# Covering the Helices and Loops of a BolA Family Regulator

## The surface under the binder

Let's start with the ground the binder has to cover. It is a mixed surface: stretches of helix rich in small alanines, a single strand position, and loops that bring both greasy and acidic side chains. It belongs to a BolA family transcriptional regulator from Alphaproteobacteria, and the sequence shown may be one domain of it.

Target sequence: MSAMAAAIETKLREAFAPQSLIVRDVSANHAGHAGARPGGQTHFEVEIACAAFNGLNRLAMHRAVMGQLDDEFAGTLHALNIKAKGVTED

The binder is a nanobody, a single antibody domain that reaches its target through three loops, CDR1, CDR2 and CDR3, here with help from the framework between them.

Starting nanobody: QVQLAESGGGLVQPGGSLRLSCSASGGISSFKAVGWYRQAPGKQRELVASIRLKGGDYTNYADSVKGRFTISRDNVEKRVYLEMNNLKPEDTAVYYCNALQGYKVYWGQGTQVTVSS

Folding the sequences together gives this model.
Amino acid sequence: MSAMAAAIETKLREAFAPQSLIVRDVSANHAGHAGARPGGQTHFEVEIACAAFNGLNRLAMHRAVMGQLDDEFAGTLHALNIKAKGVTED
Amino acid sequence: QVQLAESGGGLVQPGGSLRLSCSASGGISSFKAVGWYRQAPGKQRELVASIRLKGGDYTNYADSVKGRFTISRDNVEKRVYLEMNNLKPEDTAVYYCNALQGYKVYWGQGTQVTVSS
Repeated sequence: MSAMAAAIETKLREAFAPQSLIVRDVSANHAGHAGARPGGQTHFEVEIACAAFNGLNRLAMHRAVMGQLDDEFAGTLHALNIKAKGVTED
Repeated sequence: QVQLAESGGGLVQPGGSLRLSCSASGGISSFKAVGWYRQAPGKQRELVASIRLKGGDYTNYADSVKGRFTISRDNVEKRVYLEMNNLKPEDTAVYYCNALQGYKVYWGQGTQVTVSS
């Protein structure tokens, strides 16, 4: 796990206490594209499910995730693909 | 800024009951969901129960607490409760509530629940 992936995971776990969280570094798929850098750590995918998102639309969930990662976007993080959802009801 | 506060924790014997309360500055009417979480020493914070407050009060429970715990809200939209019955030593933890306002999740400071004989 790259240092940026670990930082993203730590930030999101602390903020949301998610029921599931997967963070993937996909920077290699974007070599040579805008925002790519030597050493990578620029493009990530996040899958997250948490109860705090229940009742939110996709834009609100996206903004909630993005808002936790200001330090990371000031660093090497260029692009983040987010798959977010609430949790199922009983 | 939203301020959340938990209360109602304490020491109780196995099989006992407690009711936790989560209050918010300005009440809970603006929230879409409220969750109760717990954190035992050395473990990550885990969801215990959640309630969705819009379009009916829909609830979700961790498998380990189903049938023993009930999440609800008061009828003046000021508090969310966690009624905990038939408590077990493994329920010992700091209990937190959370809610989302704007794009940020707010957490209370926690209330200790200790189940010990």

Numbering simply runs along each chain as shown, so it won't match standard antibody schemes. And please keep this in mind: the structures and the verdicts are both a prediction model's reading of the interface, and nobody has measured them at the bench.

On the target, the helices offer A15, F16, A51, A52, A60, R63 and A64, and the loops offer A17, N54, G55, L56 and E89. In the starting model, the binder's K32 lies against G55 and L56, and its R52 forms a salt bridge with E89, with Y58 alongside. From CDR3, L100 meets F53 and L56, Y103 covers R63 and A64, and V105 sits against F16. The framework adds Y37, R45, L47 and W107 around A15, F16, A17, Q19 and A51.

Each mutant is built on the best design so far, and its mutations are carried forward only if it ranks higher.

## CDR1 and the approach to E89

The first mutant is S29D, in CDR1. The modelled interface is essentially unchanged, so S29 stays. Neither the serine nor the aspartate has a steady contact with the target, which fits a flat result: a new charge with no partner has little to act on.

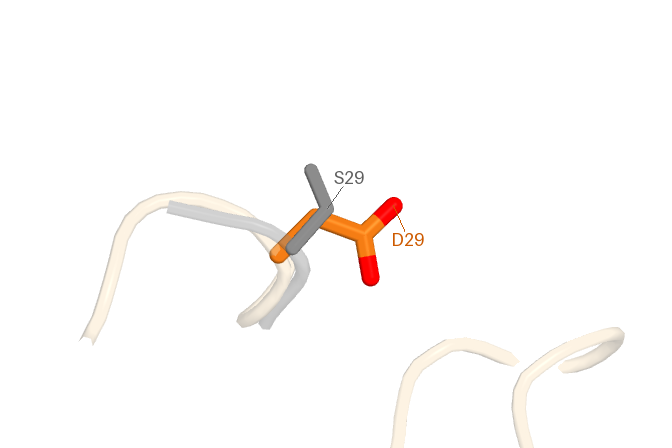
S29D in close-up, with the old side chain in gray and the new one in orange; target residues are blue in these views, but none is close enough to be drawn here. In every panel, a dashed line is a polar contact in that particular model; the text follows the consensus of the predictions, so the two can differ.

Next comes a mutant with four mutations, A33M + Y58E + T59A + L100V. It is expected to hurt badly, and the best design so far stands. Before the change, A33 touches N54, Y58 lies against E89, T59 grazes E89, and L100 sits on F53 and L56. Afterwards the model can't place the binder reliably, so there are no new contacts to read. One likely contributor is Y58E, which brings a negative charge up to the target's own acid, E89, though the four mutations can't be separated.

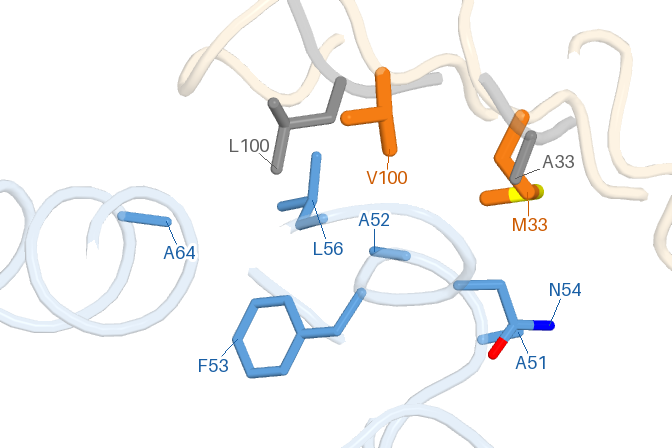
L100V and A33M in close-up, with target residues A51, A52, F53, N54, L56 and A64.

Now R52W + L100I, one mutation in CDR2 and one in CDR3. The modelled interface deteriorates severely, and neither is kept. R52 had its salt bridge with E89, and L100 had F53 and L56; with both replaced, the predicted placement is no longer trustworthy. Tryptophan has no positive charge to offer E89, which may be part of the problem. The share due to L100I is unknown.

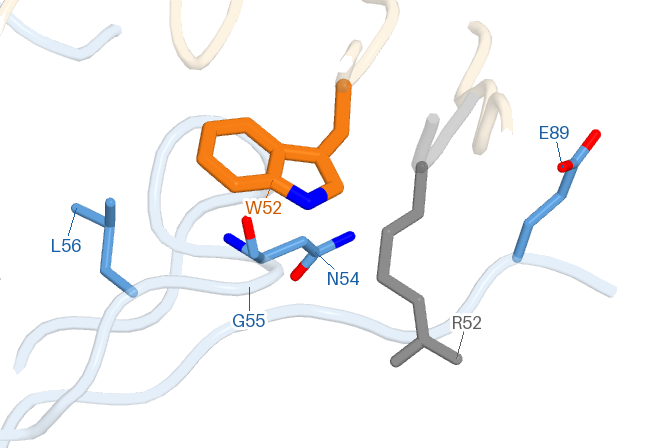
R52W in close-up, with target residues N54, G55, L56 and E89.

R52 changes again in the following mutant, R52N + Y103R. Again the prediction is much worse, and the best design so far is unchanged. Asparagine gives up the charge that faced E89. At the other end of the interface, Y103 had been resting on R63 and A64, and Y103R probably sets one positive charge beside another. The model settles on no dependable arrangement, so the two effects stay tangled.

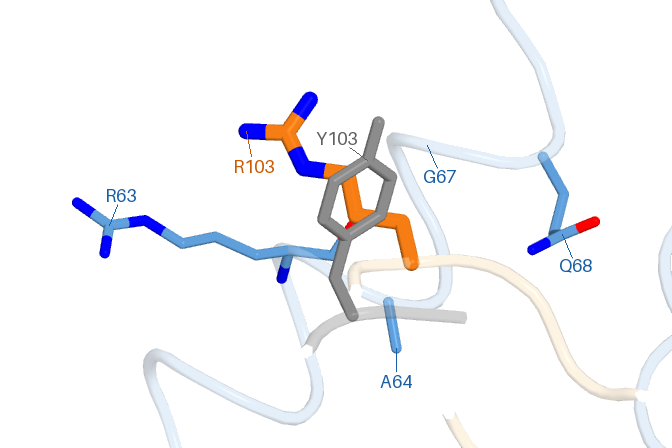
Y103R in close-up, with target residues R63, A64, G67 and Q68.

## From the G55–L56 loop to the R63 helix

Back to CDR1 for a single mutation, K32H. The modelled interface improves, and H32 joins the best design so far. The lysine lay against G55 and L56. The histidine keeps both neighbors, and its side chain adds a hydrogen bond to the backbone of G55. W107 loses its contact with F16 in the same model, yet the balance is favorable. A plausible reason is that histidine's ring can cover the loop and hydrogen-bond to it as well.

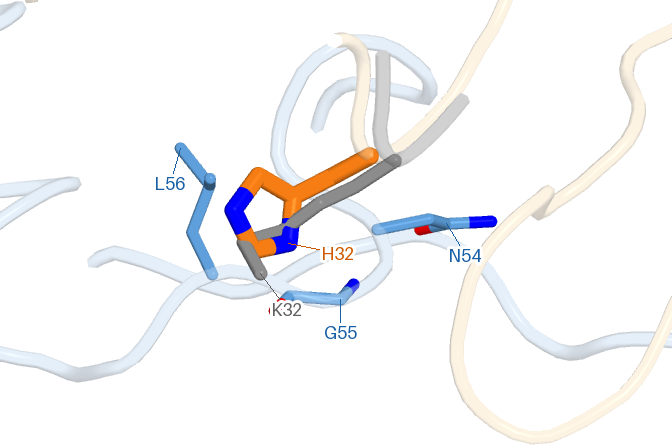
K32H in close-up, with target residues N54, G55 and L56.

On that background we try Y103W alone, in CDR3. It is expected to hurt, and Y103 remains. Both aromatic rings sit against A60 and R63, so the coverage looks much alike. What disappears is the tyrosine's hydrogen bond to R63. Losing that polar contact is the likely cost, and because this is a single mutation, the comparison is clean.

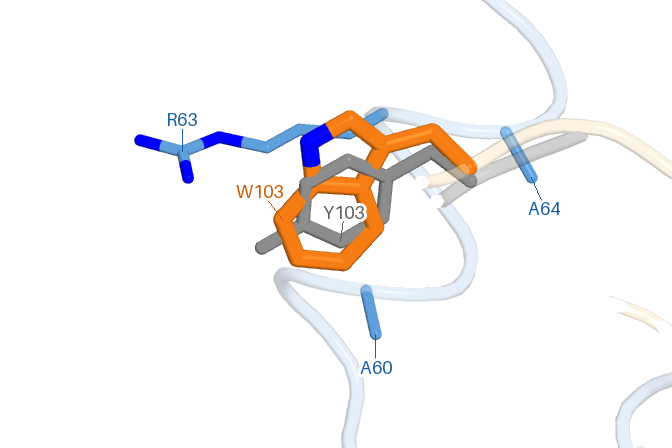
Y103W in close-up, with target residues A60, R63 and A64.

The same tryptophan returns in company: R52K + N98G + Y103W + K104R. The modelled interface deteriorates, and all four are dropped. K52 only grazes N54 and G55, and the salt bridge with E89 is gone. G98 loses the slight touches N98 had on F16 and A52. W103 now lies against A64, with its backbone hydrogen-bonded to Q68, while R104 grazes Q68 much as K104 did. Elsewhere, Y58 gains a hydrogen bond to the backbone of V87, but A33 lets go of N54, and W107 loses its bond to the backbone of A15 and its contact with A17. The missing ionic contact at E89 probably matters, though it can't take all the blame.

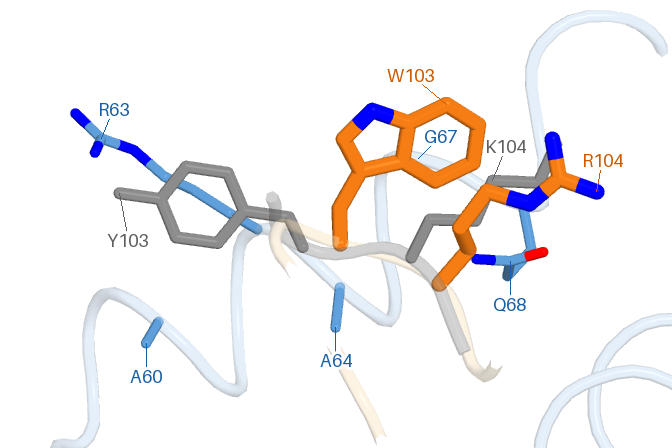
Y103W and K104R in close-up, with target residues A60, R63, A64, G67 and Q68.

## CDR3 at A52 and L56, CDR1 at G55

L100T is next, a single mutation in CDR3. It comes out level with the best design so far, so L100 stays for now. Leucine sat against F53 and L56. Threonine keeps L56, and its side chain forms a hydrogen bond to the backbone of A52. V105 and W107 also pick up contacts, with A52 and with A15 and F16. Against that, H32 loses its bond to G55 and R52 its salt bridge with E89. Polar gains and polar losses may simply cancel.

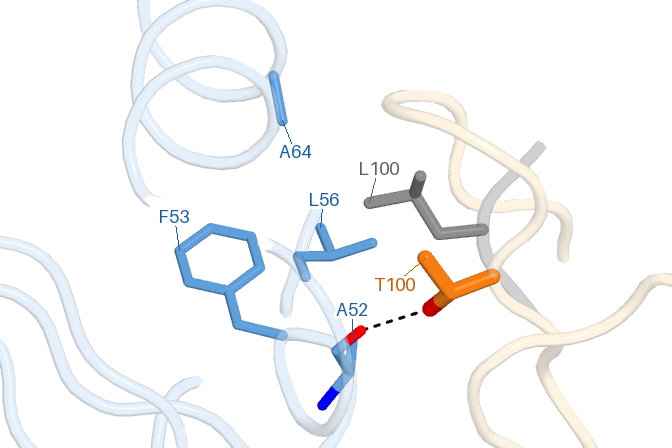
L100T in close-up, with target residues A52, F53, L56 and A64.

Then H32I, alone. This is expected to hurt a great deal, and the histidine stays. H32 was touching G55 and L56 and hydrogen-bonding to the backbone of G55. An isoleucine side chain can't make that bond, which is a reasonable suspect, but the model gives no reliable pose from which to check the rest.

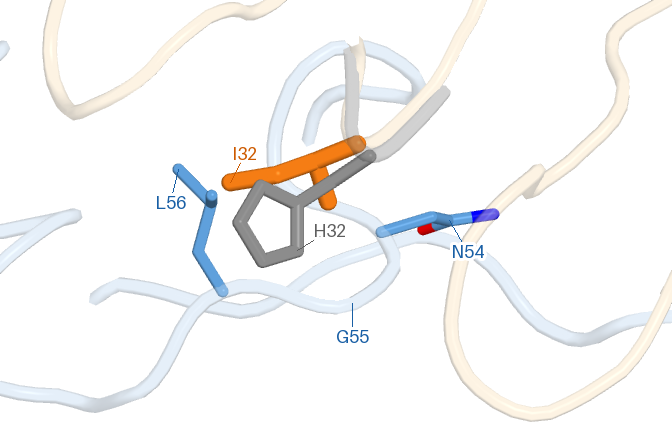
H32I in close-up, with the variant laid onto the earlier design's pose and target residues N54, G55 and L56.

L100T comes back with a partner in Y58R + L100T. The modelled interface improves, and both mutations enter the best design so far. R58 stays against E89, where Y58 was, and T100 again bonds to the backbone of A52 while touching L56. V105 reaches A52 and W107 reaches F16, although H32 gives up G55 and A33 gives up N54. L100T alone made no difference on this same background, so the gain seems to need Y58R, by itself or together with T100. Arginine's positive charge is a natural match for E89.

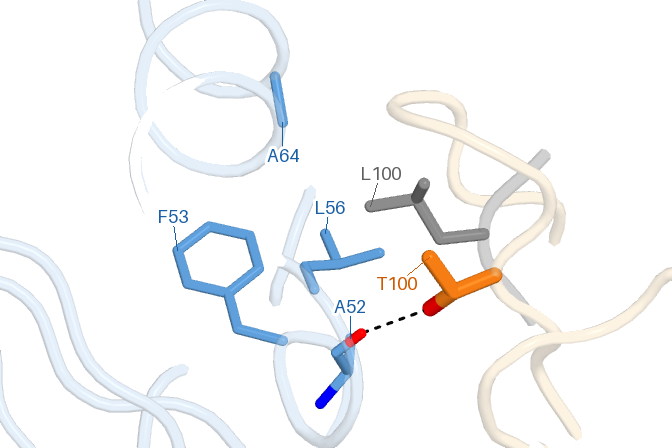
L100T in close-up, with target residues A52, F53, L56 and A64.

## All three loops, from A51 to E89

The next mutant spreads across the loops: A33N + R52A + T100S + G102E. It is predicted to be far worse, and nothing is carried forward. There are gains. N33 makes a side-chain hydrogen bond to the backbone of A51 and touches N54, S100 keeps the bond to the backbone of A52, and N60 moves against E89. But A52 of the binder only grazes N54, where R52 had covered N54 and G55 and held E89 in a salt bridge. R58 also leaves E89, T59 loses a backbone-to-backbone bond with D90, and N60 loses its bond to the backbone of T88. Alanine is probably too short to do the work at position 52.

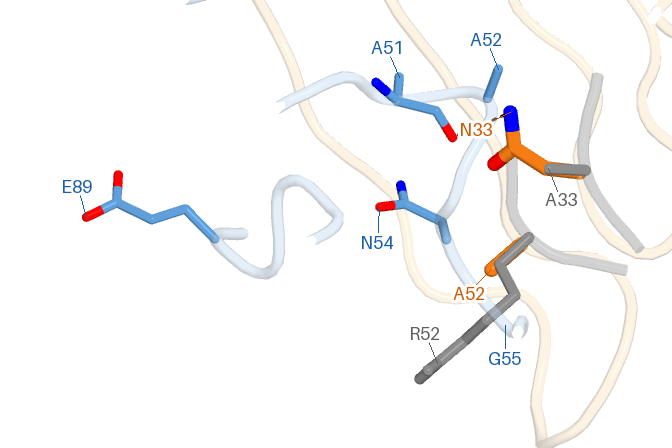
A33N and R52A in close-up, with target residues A51, A52, N54, G55 and E89.

Now H32E + A33V + Y103N + V105W. The modelled interface deteriorates drastically, and the best design so far holds. H32 had been on L56, Y103 on A60, R63 and A64, and V105 on F16 and A52, with A33 just brushing A51, A52 and N54. None of these can be followed into the mutant, whose pose is unreliable. Asparagine has no aromatic ring to cover the R63 helix, which may contribute, but four mutations at once leave the cause open.

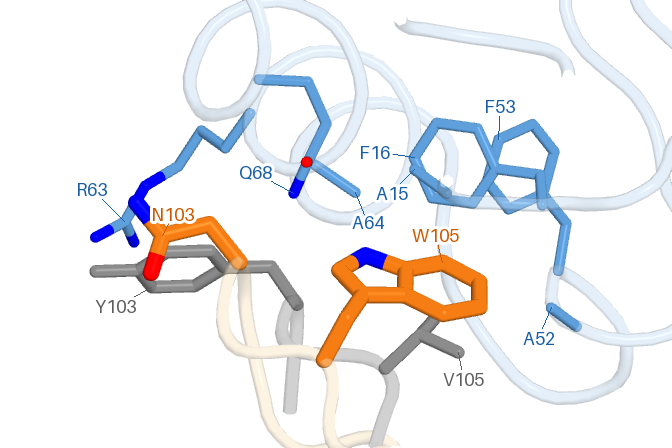
V105W and Y103N in close-up, with target residues A15, F16, A52, F53, R63, A64 and Q68.

S29D gets a second hearing on the newer background. This time it is expected to hurt, and S29 stays. Position 29 still has no steady contact with the target. The one recorded change is a gain, a hydrogen bond from R45 to the backbone of E14. The contacts don't account for this result.

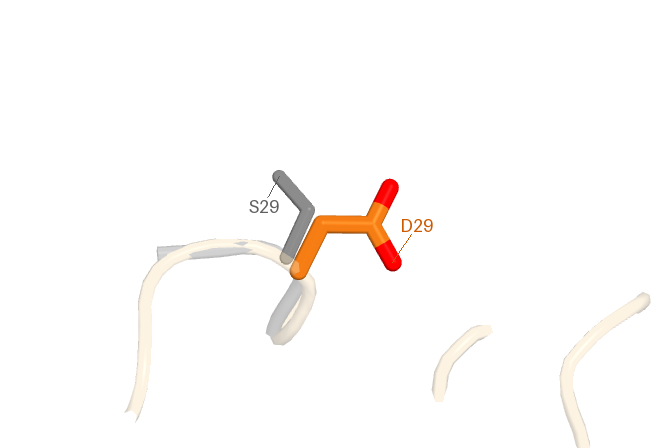
S29D in close-up, with no target residue close enough to be drawn.

Next, F31I + H32I + R52Q + Y103W. The modelled interface improves, and all four mutations are carried forward. I32 covers G55 as well as L56, where H32 had only L56. Q52 keeps N54 and G55 but gives up the salt bridge with E89. W103 rests on A60, R63 and A64, just as Y103 did, while position 31 has no steady contact before or after. T59 loses its backbone bond with D90.

Two of these mutations hurt when tried alone earlier. Back then H32 was bonded to G55 and Y103 to R63; on this background neither bond was present, so there was probably less to lose. Which of the four helps most can't be told.

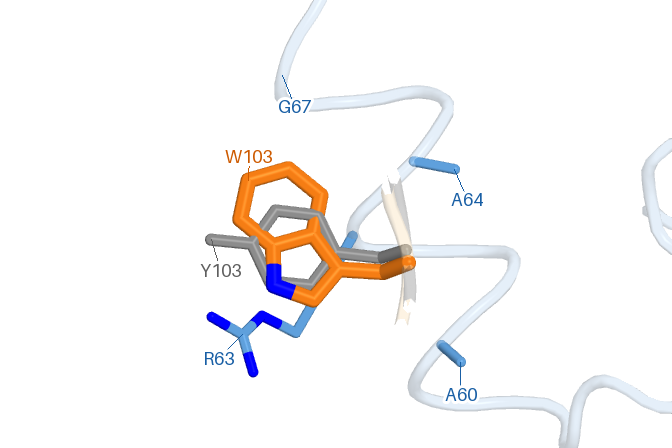
Y103W in close-up, with target residues A60, R63, A64 and G67.

## The middle of the interface: A51, A52 and L56

I32W + G102Y follows. It is expected to hurt severely, and both residues revert. W32 holds on to L56 but loses G55, and Y102 loses even the light touches G102 had on L56 and A60. Tryptophan may be too bulky for the place isoleucine fills, though G102Y shares the uncertainty.

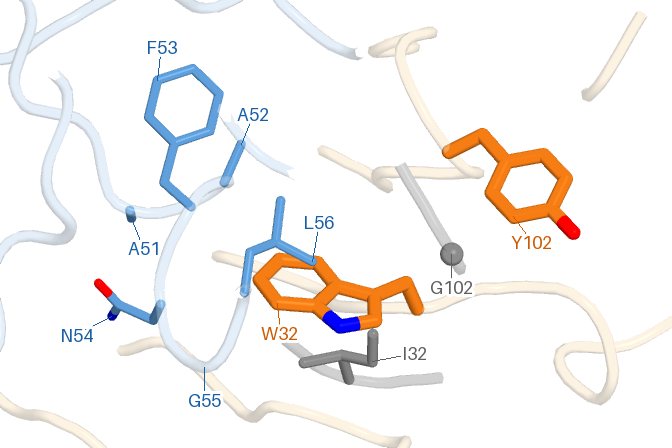
I32W and G102Y in close-up, with target residues A51, A52, F53, N54, G55 and L56.

In N98F + G102E, both mutations are in CDR3. The modelled interface again deteriorates sharply, and neither is kept. On contacts alone you might expect otherwise: F98 sits on A51 and A52, Y37 gains hydrogen bonds to Q19 and to the backbone of A17, and R45 touches A17. The only listed losses are W107's contact with A15 and the slight touch of position 102 on A60. E102 does place a charge near greasy L56, which may be unfavorable, but the contacts don't really explain so large a drop.

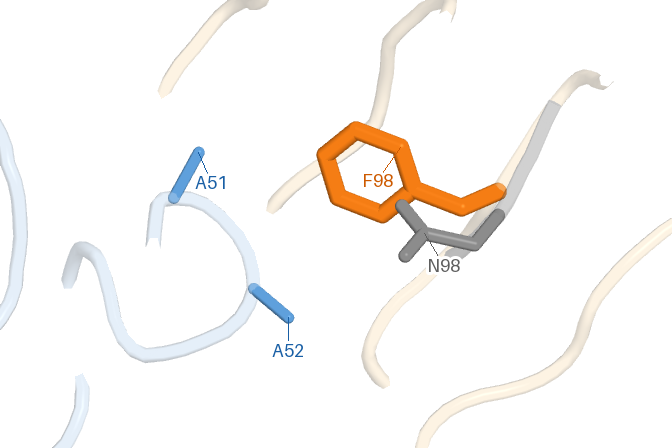
N98F in close-up, with target residues A51 and A52.

And now A33W + Q52K + R58K + T100Y. The prediction is far worse, and the best design so far is untouched. In that design, Q52 covers N54 and G55, R58 forms a salt bridge with E89, and T100 bonds to the backbone of A52 and touches L56. The mutant has no dependable pose. Two large aromatic rings replacing small side chains near A51 and A52 probably crowd the middle, but the lysines could matter too.

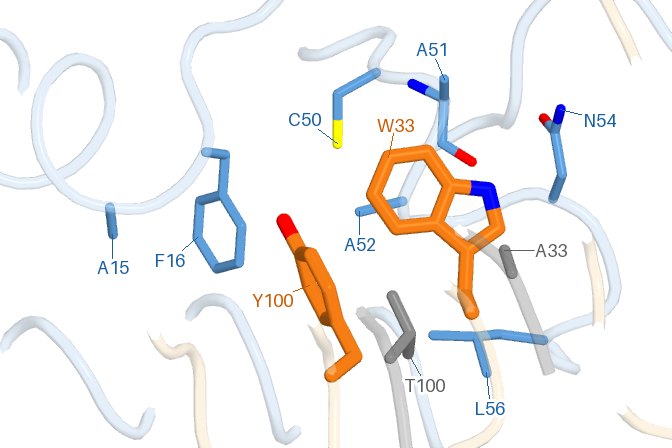
T100Y and A33W in close-up, with target residues A15, F16, C50, A51, A52, N54 and L56.

So the overall best is the design that took on F31I + H32I + R52Q + Y103W, on top of Y58R + L100T. Its modelled interface is confident, and it ranks far ahead of the starting nanobody.

Final nanobody: QVQLAESGGGLVQPGGSLRLSCSASGGISSIIAVGWYRQAPGKQRELVASIQLKGGDRTNYADSVKGRFTISRDNVEKRVYLEMNNLKPEDTAVYYCNATQGWKVYWGQGTQVTVSS

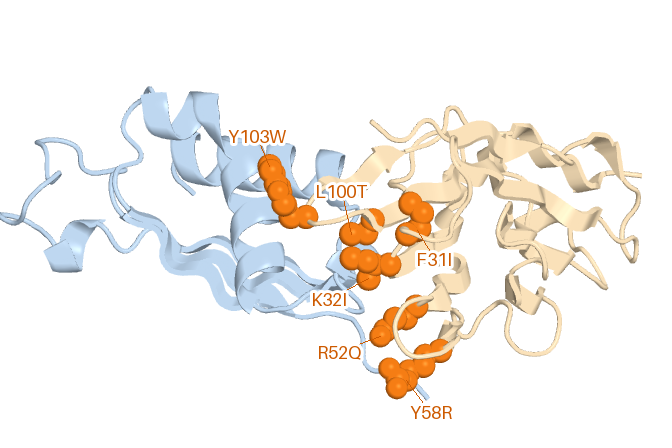
The whole final complex, with the target in pale blue, the binder in pale orange, and the side chains that differ from the start as orange spheres.

## What this target wants from a binder

The predictions favor a positive charge facing E89. In the final model R58 supplies it. While position 58 was still tyrosine, every mutant that replaced R52 ranked lower; with R58 in place, R52Q was accepted, though only as part of a group. A glutamate at 58 is best avoided, and lysine there appeared only in a mutant that fell badly.

Against G55 and L56, position 32 favors a side chain that covers both. Histidine helped on its own, while isoleucine hurt alone and was accepted later in company, so the choice depends on its surroundings. Glutamate and tryptophan appeared only in groups that failed in the model.

Near A51 and A52, small is the safer choice. A33 was never replaced in a mutant that ranked higher, though always alongside other mutations. At position 100, threonine touches L56 and bonds to the backbone of A52. G102 is best left alone, given that glutamate twice and tyrosine once came with steep drops.

Over A60, R63 and A64, position 103 wants an aromatic ring: tyrosine where it can bond to R63, tryptophan where that bond is already missing. Arginine and asparagine both came with large predicted losses.

Finally, keep what already holds the edge. V105 covers F16 and A52, and the framework residues Y37, R45, L47 and W107 line the surface from E14 to Q19 and A51. The framework four were never mutated, so their value is inferred from contacts alone. S29D offers nothing here: it was neutral once and unfavorable once.